# Reshaping a nanobody's grip on a helical target

## The starting design and how it sat

The target was acyl-[acyl-carrier-protein]--UDP-N-acetylglucosamine O-acyltransferase from the spotted fever group, or possibly one domain of it. The binder was a nanobody, a single antibody domain that reaches its target mainly through three loops, CDR1, CDR2 and CDR3. Residues are numbered sequentially along each chain, not by an antibody scheme.

Target sequence: MKVYDSVKCNVVFGSAISNIQLGNLEEAEKNIQMMEDMFNQNLVDQTDIATIYYAKAKLFNIQGKNYEALRRIDDTINACIENGMKPQDLFLTGSYFIKLDVLNNLKKHQEALSLLE
Starting nanobody sequence: QVQLVESGGGSVQAGGSLRLSCAASGSNIEILEAGWFRQAPGKEREGVAALKSLSGKTYYANSVKGRFTVSLDNAKNTVYLQMNSLKPEDTALYYCAAFIVTLGPSGIPGFHVYWGQGTQVTVSA

Every pose and every verdict on binding below is a plausible guess from a structure prediction model; nothing was measured.

In the modelled complex, the nanobody lay mostly against target helices. Its CDR1 residues E30 and L32 met the target's D89, L90 and F91, while E33 hydrogen-bonded to S6 and N10. In CDR2, K52, K57 and Y59 faced the acidic residues D45 and D48, and L54 touched M85. From CDR3, F99, F111 and V113 reached N10, V11, F13, Y54 and F91, while V101 and L103 rested on L90. Framework residue F37 covered V3, Y4 and V7.

Each variant below was built on the running best, meaning the best design found up to that point.

## The loops around D45 and D89

The first variant was E30Y + K57R + Y59K. In the starting design, E30 packed on the target's D89 and L90 and hydrogen-bonded to the backbone of L90, with its negative charge close to that of D89. K57 formed a salt bridge with the target's D45, and Y59 packed on and hydrogen-bonded to that same residue.

Predicted outcome of E30Y + K57R + Y59K: strongly destabilizes the complex with the target. The starting design remained the running best. The model could not place the variant reliably, so there were no new contacts to read, and the loss cannot be assigned to any one of the three edits.

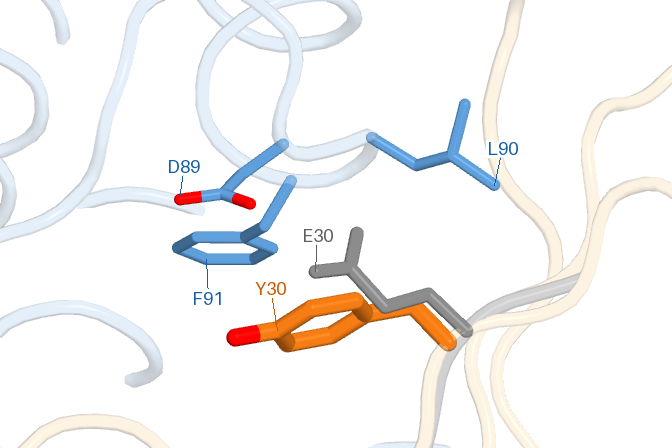
Close-up of E30Y, with the old side chain in gray, the new one in orange and the target's D89, L90 and F91 in blue. Each close-up shows one of several predicted models, with close polar atoms joined by dashes; the discussion ignores those that don't recur across predictions.

Next came Y59N + F99N + G107S. Y59 was the tyrosine beside the target's D45. F99, in CDR3, packed on the target's N10 and F13, and G107, also in CDR3, had no steady contact.

By prediction, Y59N + F99N + G107S appears to impair binding to the target severely, and it was not carried forward. Again no dependable pose emerged. Two aromatic side chains had become small polar ones, which may have cost buried surface, but the edits were never separated.

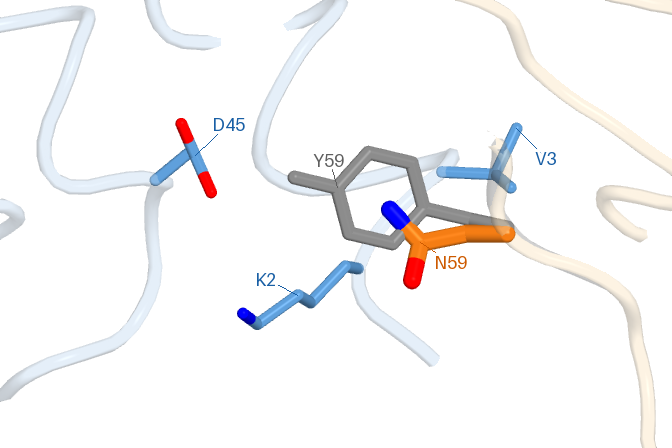
Close-up of Y59N, laid onto the earlier design's pose, with the target's K2, V3 and D45.

E30I then changed a single residue. The glutamate it replaced was the one beside the target's D89 and L90, hydrogen-bonded to the backbone of L90.

The E30I variant binds the target far worse, probably, according to the model, and the running best stood. Its pose was too uncertain to interpret. A likely reason is that isoleucine's side chain cannot hydrogen-bond, so the link to L90's backbone had no replacement.

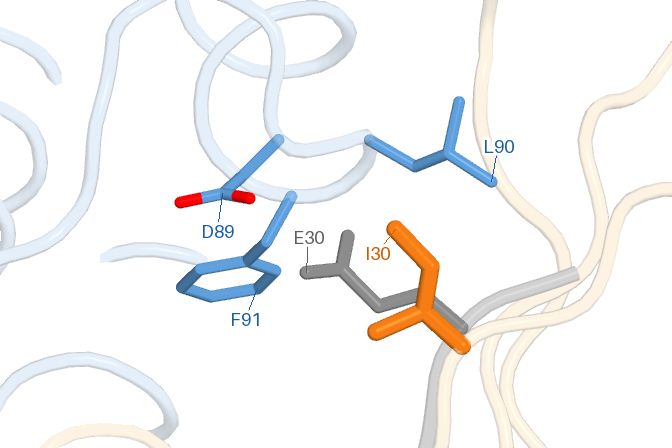
Close-up of E30I, with the target's D89, L90 and F91.

## From the acidic patch to M85 and F97

The variant I29Y + K52Q + F111S touched all three loops. I29 only grazed the target's L90. K52 packed on D45 and formed a salt bridge with D48, and F111 packed on F13, Y54 and F91.

Seemingly, this variant's predicted affinity for the target, compared with that of the running best, is much lower. The edits were dropped, and the binding pose was not resolved with any confidence. Losing a positive charge near two aspartates and an aromatic ring among hydrophobic residues could both have hurt, though this combination cannot divide the blame.

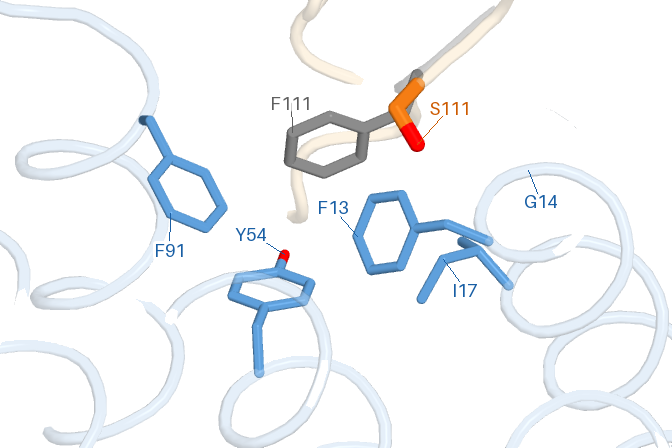
Close-up of F111S, laid onto the earlier design's pose, with the target's F13, G14, I17, Y54 and F91.

L54E placed a negative charge in CDR2, where L54 had packed on the target's M85.

The model's verdict on L54E was a null effect on binding, so the running best kept its leucine. E54 still packed on M85 and added N83. Keeping the M85 contact may be why so large a change in polarity made little difference.

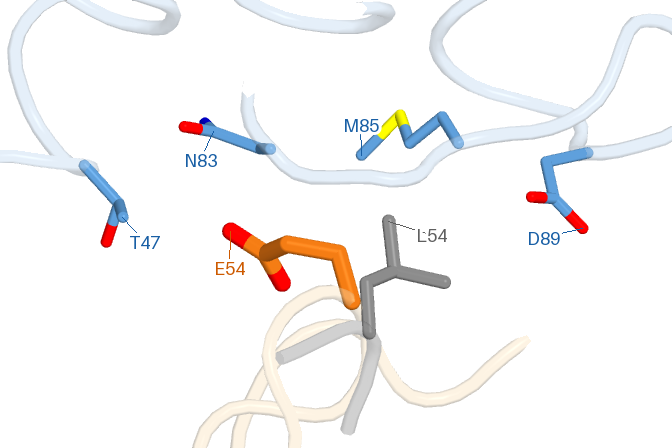
Close-up of L54E, with the target's T47, N83, M85 and D89.

L32Y enlarged a CDR1 side chain that had packed on the target's F91.

Predicted outcome of L32Y: leaves the complex with the target about unchanged. The edit was not kept. Y32 held on to F91, hydrogen-bonded to its backbone and also reached M85, while the binder's Y59 lost its packing on D45. The gains and the loss may roughly have cancelled.

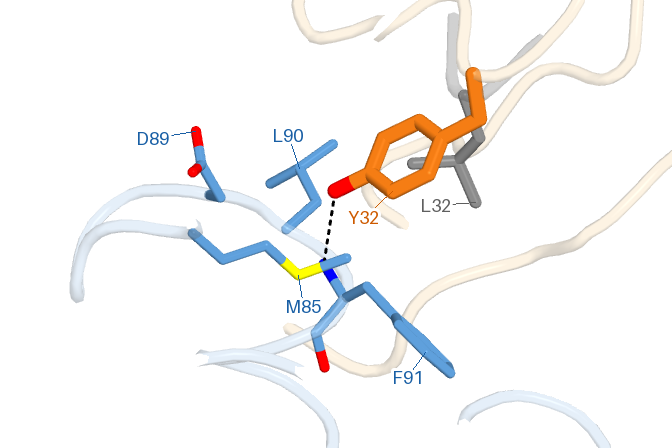
Close-up of L32Y, with the target's M85, D89, L90 and F91.

G107D gave a side chain to a CDR3 position that had made no steady contact.

In the model, G107D appears to have essentially no effect on binding to the target, and G107 stayed in the running best. The new aspartate packed on the target's F97. One added contact between a charged side chain and an aromatic residue may simply be worth little.

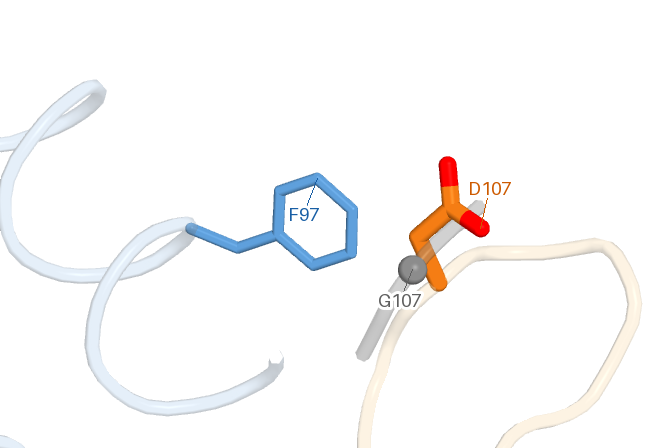
Close-up of G107D, with the target's F97.

V113F put a larger, aromatic side chain at a CDR3 position where valine had packed on the target's N10 and V11.

The V113F variant binds the target about equally, probably, by the model's estimate, so valine was retained. F113 kept V11 and exchanged N10 for V7. Elsewhere in the binder, E33 packed on S6 and V7 and moved out of close range of D48's like charge, L54 gained T47, and Y59 lost its packing on D45. This looks like one set of contacts traded for another of similar value.

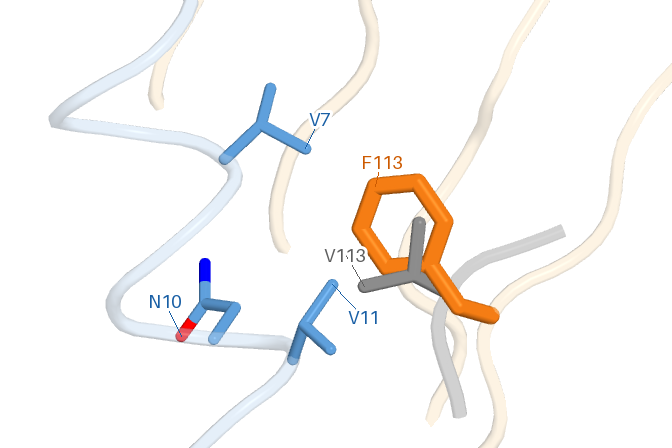
Close-up of V113F, with the target's V7, N10 and V11.

## The aromatic side of CDR3 and its neighbors

L32I + K52I + F111W combined a change of hydrophobic shape, the removal of a charge and a larger aromatic ring. The original L32 packed on the target's F91, K52 served D45 and D48, and F111 sat against F13, Y54 and F91.

Seemingly, the predicted affinity of this variant for the target, compared with that of the running best, is far lower. None of the edits was retained, and the model gave no trustworthy placement. Isoleucine cannot form K52's salt bridge with D48, a plausible contributor, but the other two edits may have mattered as much.

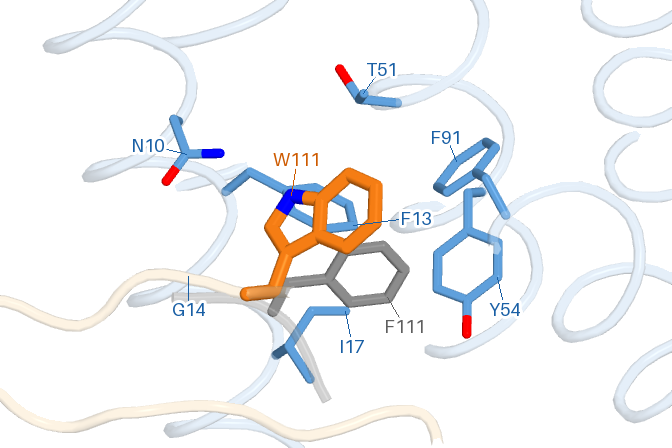
Close-up of F111W, with the target's N10, F13, G14, I17, T51, Y54 and F91.

F99W exchanged one aromatic residue for a bulkier one at the CDR3 position that packed on the target's N10 and F13.

The predicted effect of F99W on binding was unfavorable, and F99 remained in the running best. Yet W99 kept both contacts and added T51. The contacts do not explain the drop; the extra bulk may have fitted poorly.

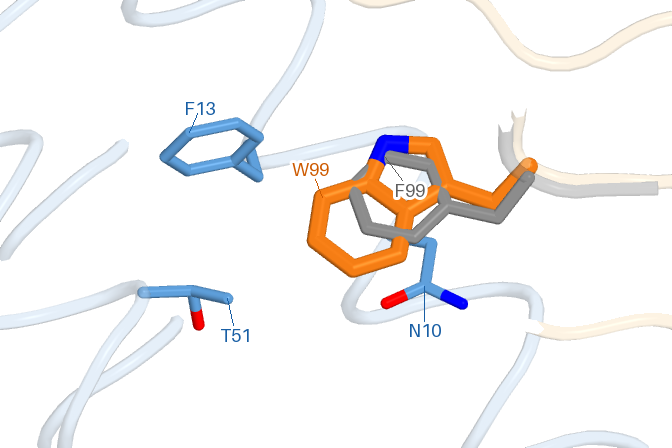
Close-up of F99W, with the target's N10, F13 and T51.

L54F returned to the CDR2 position beside the target's M85, replacing leucine with a larger aromatic side chain.

Predicted outcome of L54F: stabilizes the complex with the target. It became the new running best, so later variants carried F54. The phenylalanine kept M85 and also packed on D89. Its larger hydrophobic surface probably helped by covering more of the target.

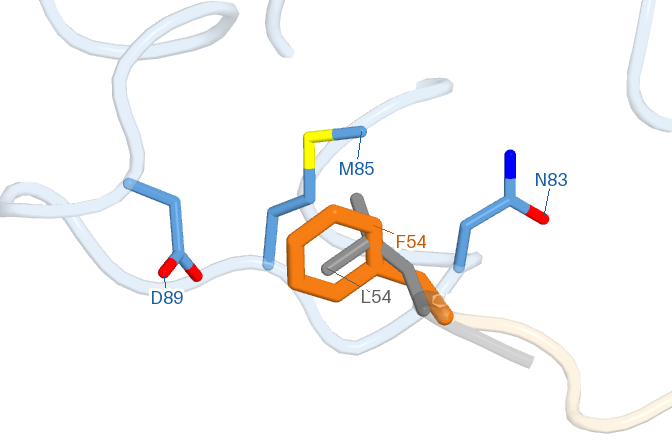
Close-up of L54F, with the target's N83, M85 and D89.

F111S was now tried alone. In the running best, F111 packed on the target's F13, I17, Y54 and F91.

By prediction, F111S appears to impair binding to the target badly, and F111 was kept. No reliable pose was left to examine. Serine is small and polar, so it probably could not fill the space of an aromatic ring among these largely hydrophobic neighbors.

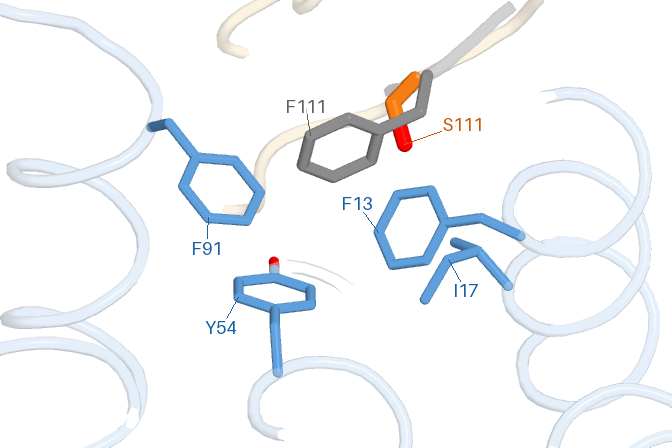
Close-up of F111S, with the target's F13, I17, Y54 and F91.

## CDR1, CDR2 and CDR3 across the helices

E30Q exchanged a charged side chain for a neutral one of similar size. E30 had packed on the target's D89 and L90 and hydrogen-bonded to L90's backbone, with two negative charges facing each other at D89.

The E30Q variant binds the target better, probably, in the model's judgment. It became the running best, now carrying both Q30 and F54. Q30 kept the packing and the bond to L90's backbone, and gained a hydrogen bond to D89. The likely gain was a repulsion replaced by an attraction. Nearby, the binder's L32 picked up F91 and P109 picked up Y54, while F111 lost I17.

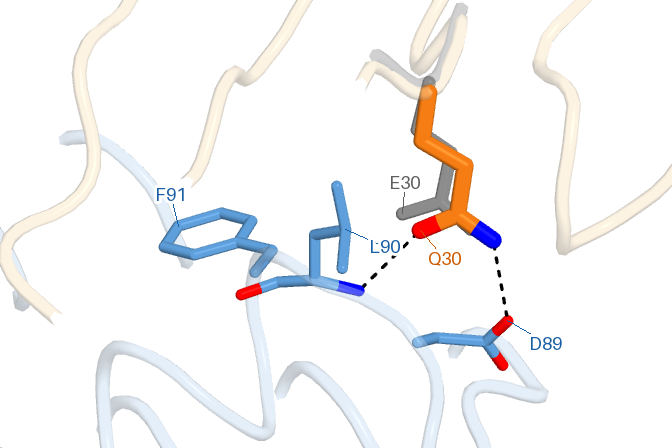
Close-up of E30Q, with the target's D89, L90 and F91.

L32F + E33Q + F54Y altered three contact residues. L32 packed on the target's F91. E33 hydrogen-bonded to S6 and N10, with its charge near D48, and F54 packed on M85 and D89.

Seemingly, the affinity predicted for this variant, compared with that of the running best, is much lower, so L32, E33 and F54 all stayed. On paper it had plenty of contacts. F32 reached T51, M85 and F91; Q33 hydrogen-bonded to N10 and D48; and Y54 hydrogen-bonded to T47 and its backbone while packing on T47, N83 and M85. Against that, the S6 bond of residue 33 and the D89 packing of residue 54 were gone. These exchanges do not account for so large a drop, and no single edit can be blamed.

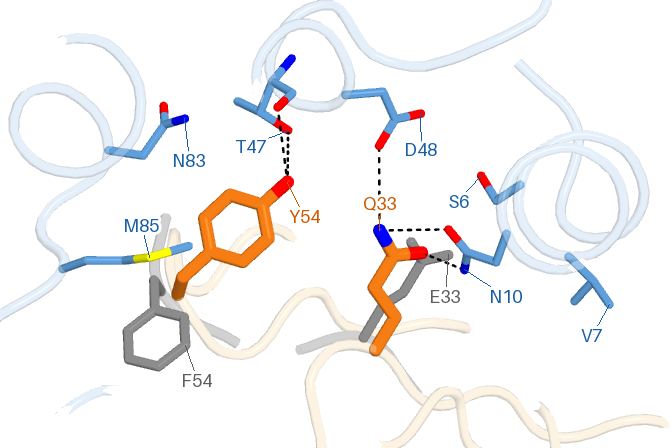
Close-up of F54Y and E33Q, with the target's S6, V7, N10, T47, D48, N83 and M85.

V101A trimmed a CDR3 side chain that packed on the target's L90.

The model rated the effect of V101A on binding as unfavorable, and valine was kept. A101 still touched L90, but the binder's L32 lost F91, K52 lost a hydrogen bond to S6, and F99 lost T51. Alanine's smaller hydrophobic surface probably supported L90 less well.

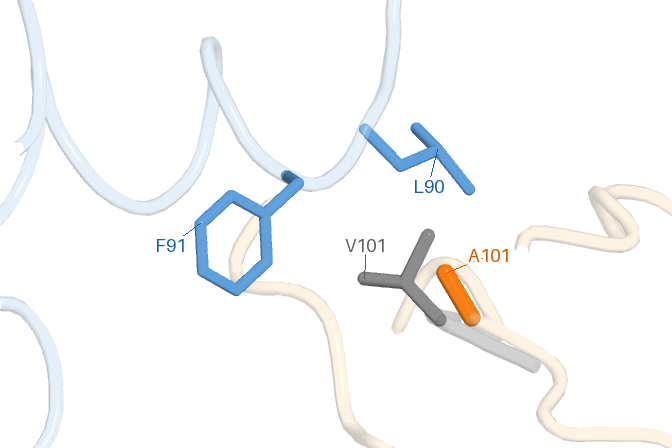
Close-up of V101A, with the target's L90 and F91.

F54L restored the original leucine in CDR2, in place of the phenylalanine that packed on the target's M85 and D89.

Predicted outcome of F54L: destabilizes the complex with the target. F54 stayed in the running best. L54 kept M85 but not D89, and the binder's L32 lost its packing on F91. This agrees with the earlier inference that the larger aromatic surface suits this spot.

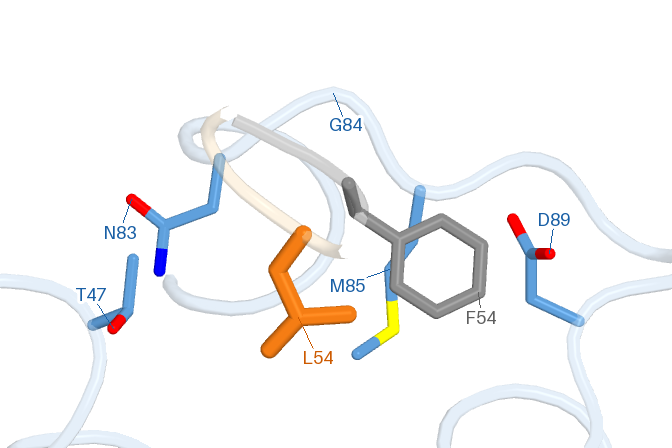
Close-up of F54L, with the target's T47, N83, G84, M85 and D89.

S55T + G107R + P109F spanned CDR2 and CDR3. S55 shared a backbone-to-backbone hydrogen bond with the target's N83, G107 only skimmed G94 and F97, and P109 packed on Y54 and G94.

In the model, S55T + G107R + P109F appears to improve binding to the target, and all three edits entered the running best. T55 packed on N83 and R107 on F97. F109 packed on L90, T93, G94 and F97, and its backbone hydrogen-bonded to Q21. Some contacts were lost: K52 with S6, F99 with T51 and L103 with T93. The broad hydrophobic contact of F109 is an attractive explanation, but the three edits were not tested apart.

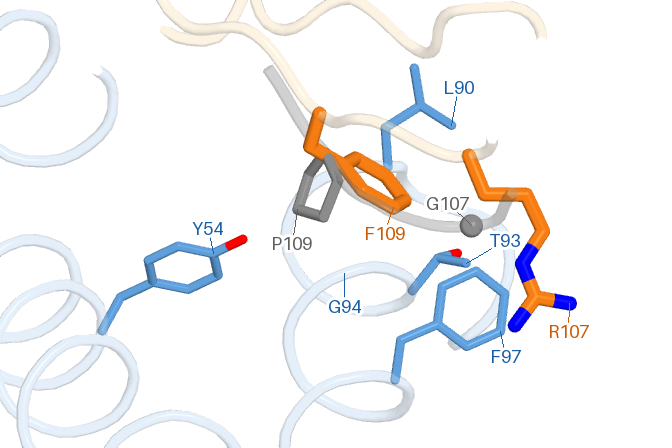
Close-up of P109F and G107R, with the target's Y54, L90, T93, G94 and F97.

That variant was the overall best. It carried E30Q, L54F, S55T, G107R and P109F, and was predicted to bind far better than the starting design, in a pose the model held with confidence.

Best nanobody sequence: QVQLVESGGGSVQAGGSLRLSCAASGSNIQILEAGWFRQAPGKEREGVAALKSFTGKTYYANSVKGRFTVSLDNAKNTVYLQMNSLKPEDTALYYCAAFIVTLGPSRIFGFHVYWGQGTQVTVSA

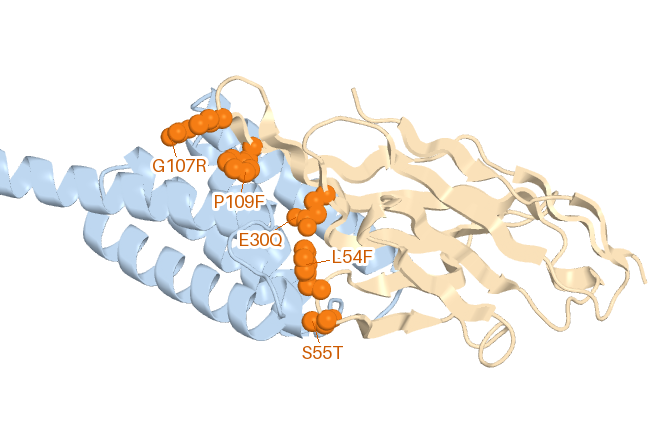
The whole final complex, with the target in pale blue, the binder in pale orange and the side chains that differ from the start as orange spheres.

## What this target wants from a binder

The predictions favor a hydrophobic, largely aromatic core flanked by polar contacts. Position 111 is the clearest case: phenylalanine fits among F13, I17, Y54 and F91, and serine alone was predicted to be ruinous. Tryptophan there was tried only in a failed combination. Position 99 also favors phenylalanine, since tryptophan scored worse despite an extra contact. At position 101, valine is favored over alanine against L90.

Beside M85 and D89, position 54 favors phenylalanine over leucine, a preference seen in both directions. Glutamate merely matched leucine, and tyrosine was never tested alone. Position 30 favors a neutral side chain that can hydrogen-bond to D89 and L90's backbone. Glutamine did this, while isoleucine was far worse.

Other positions allow more freedom or leave more doubt. Tyrosine at 32, aspartate at 107 and phenylalanine at 113 changed little. Threonine at 55, arginine at 107 and phenylalanine at 109 helped as a group, so their separate worth is unknown. Near D45 and D48, keeping the positive charges of K52 and K57 is sensible chemistry, and Y59 also contacts D45. Edits at these three positions failed only in company, so that advice remains tentative.

What to avoid, on these predictions, is a small polar residue in the aromatic core, a side chain at position 30 that cannot hydrogen-bond, and the assumption that more contacts always mean tighter binding.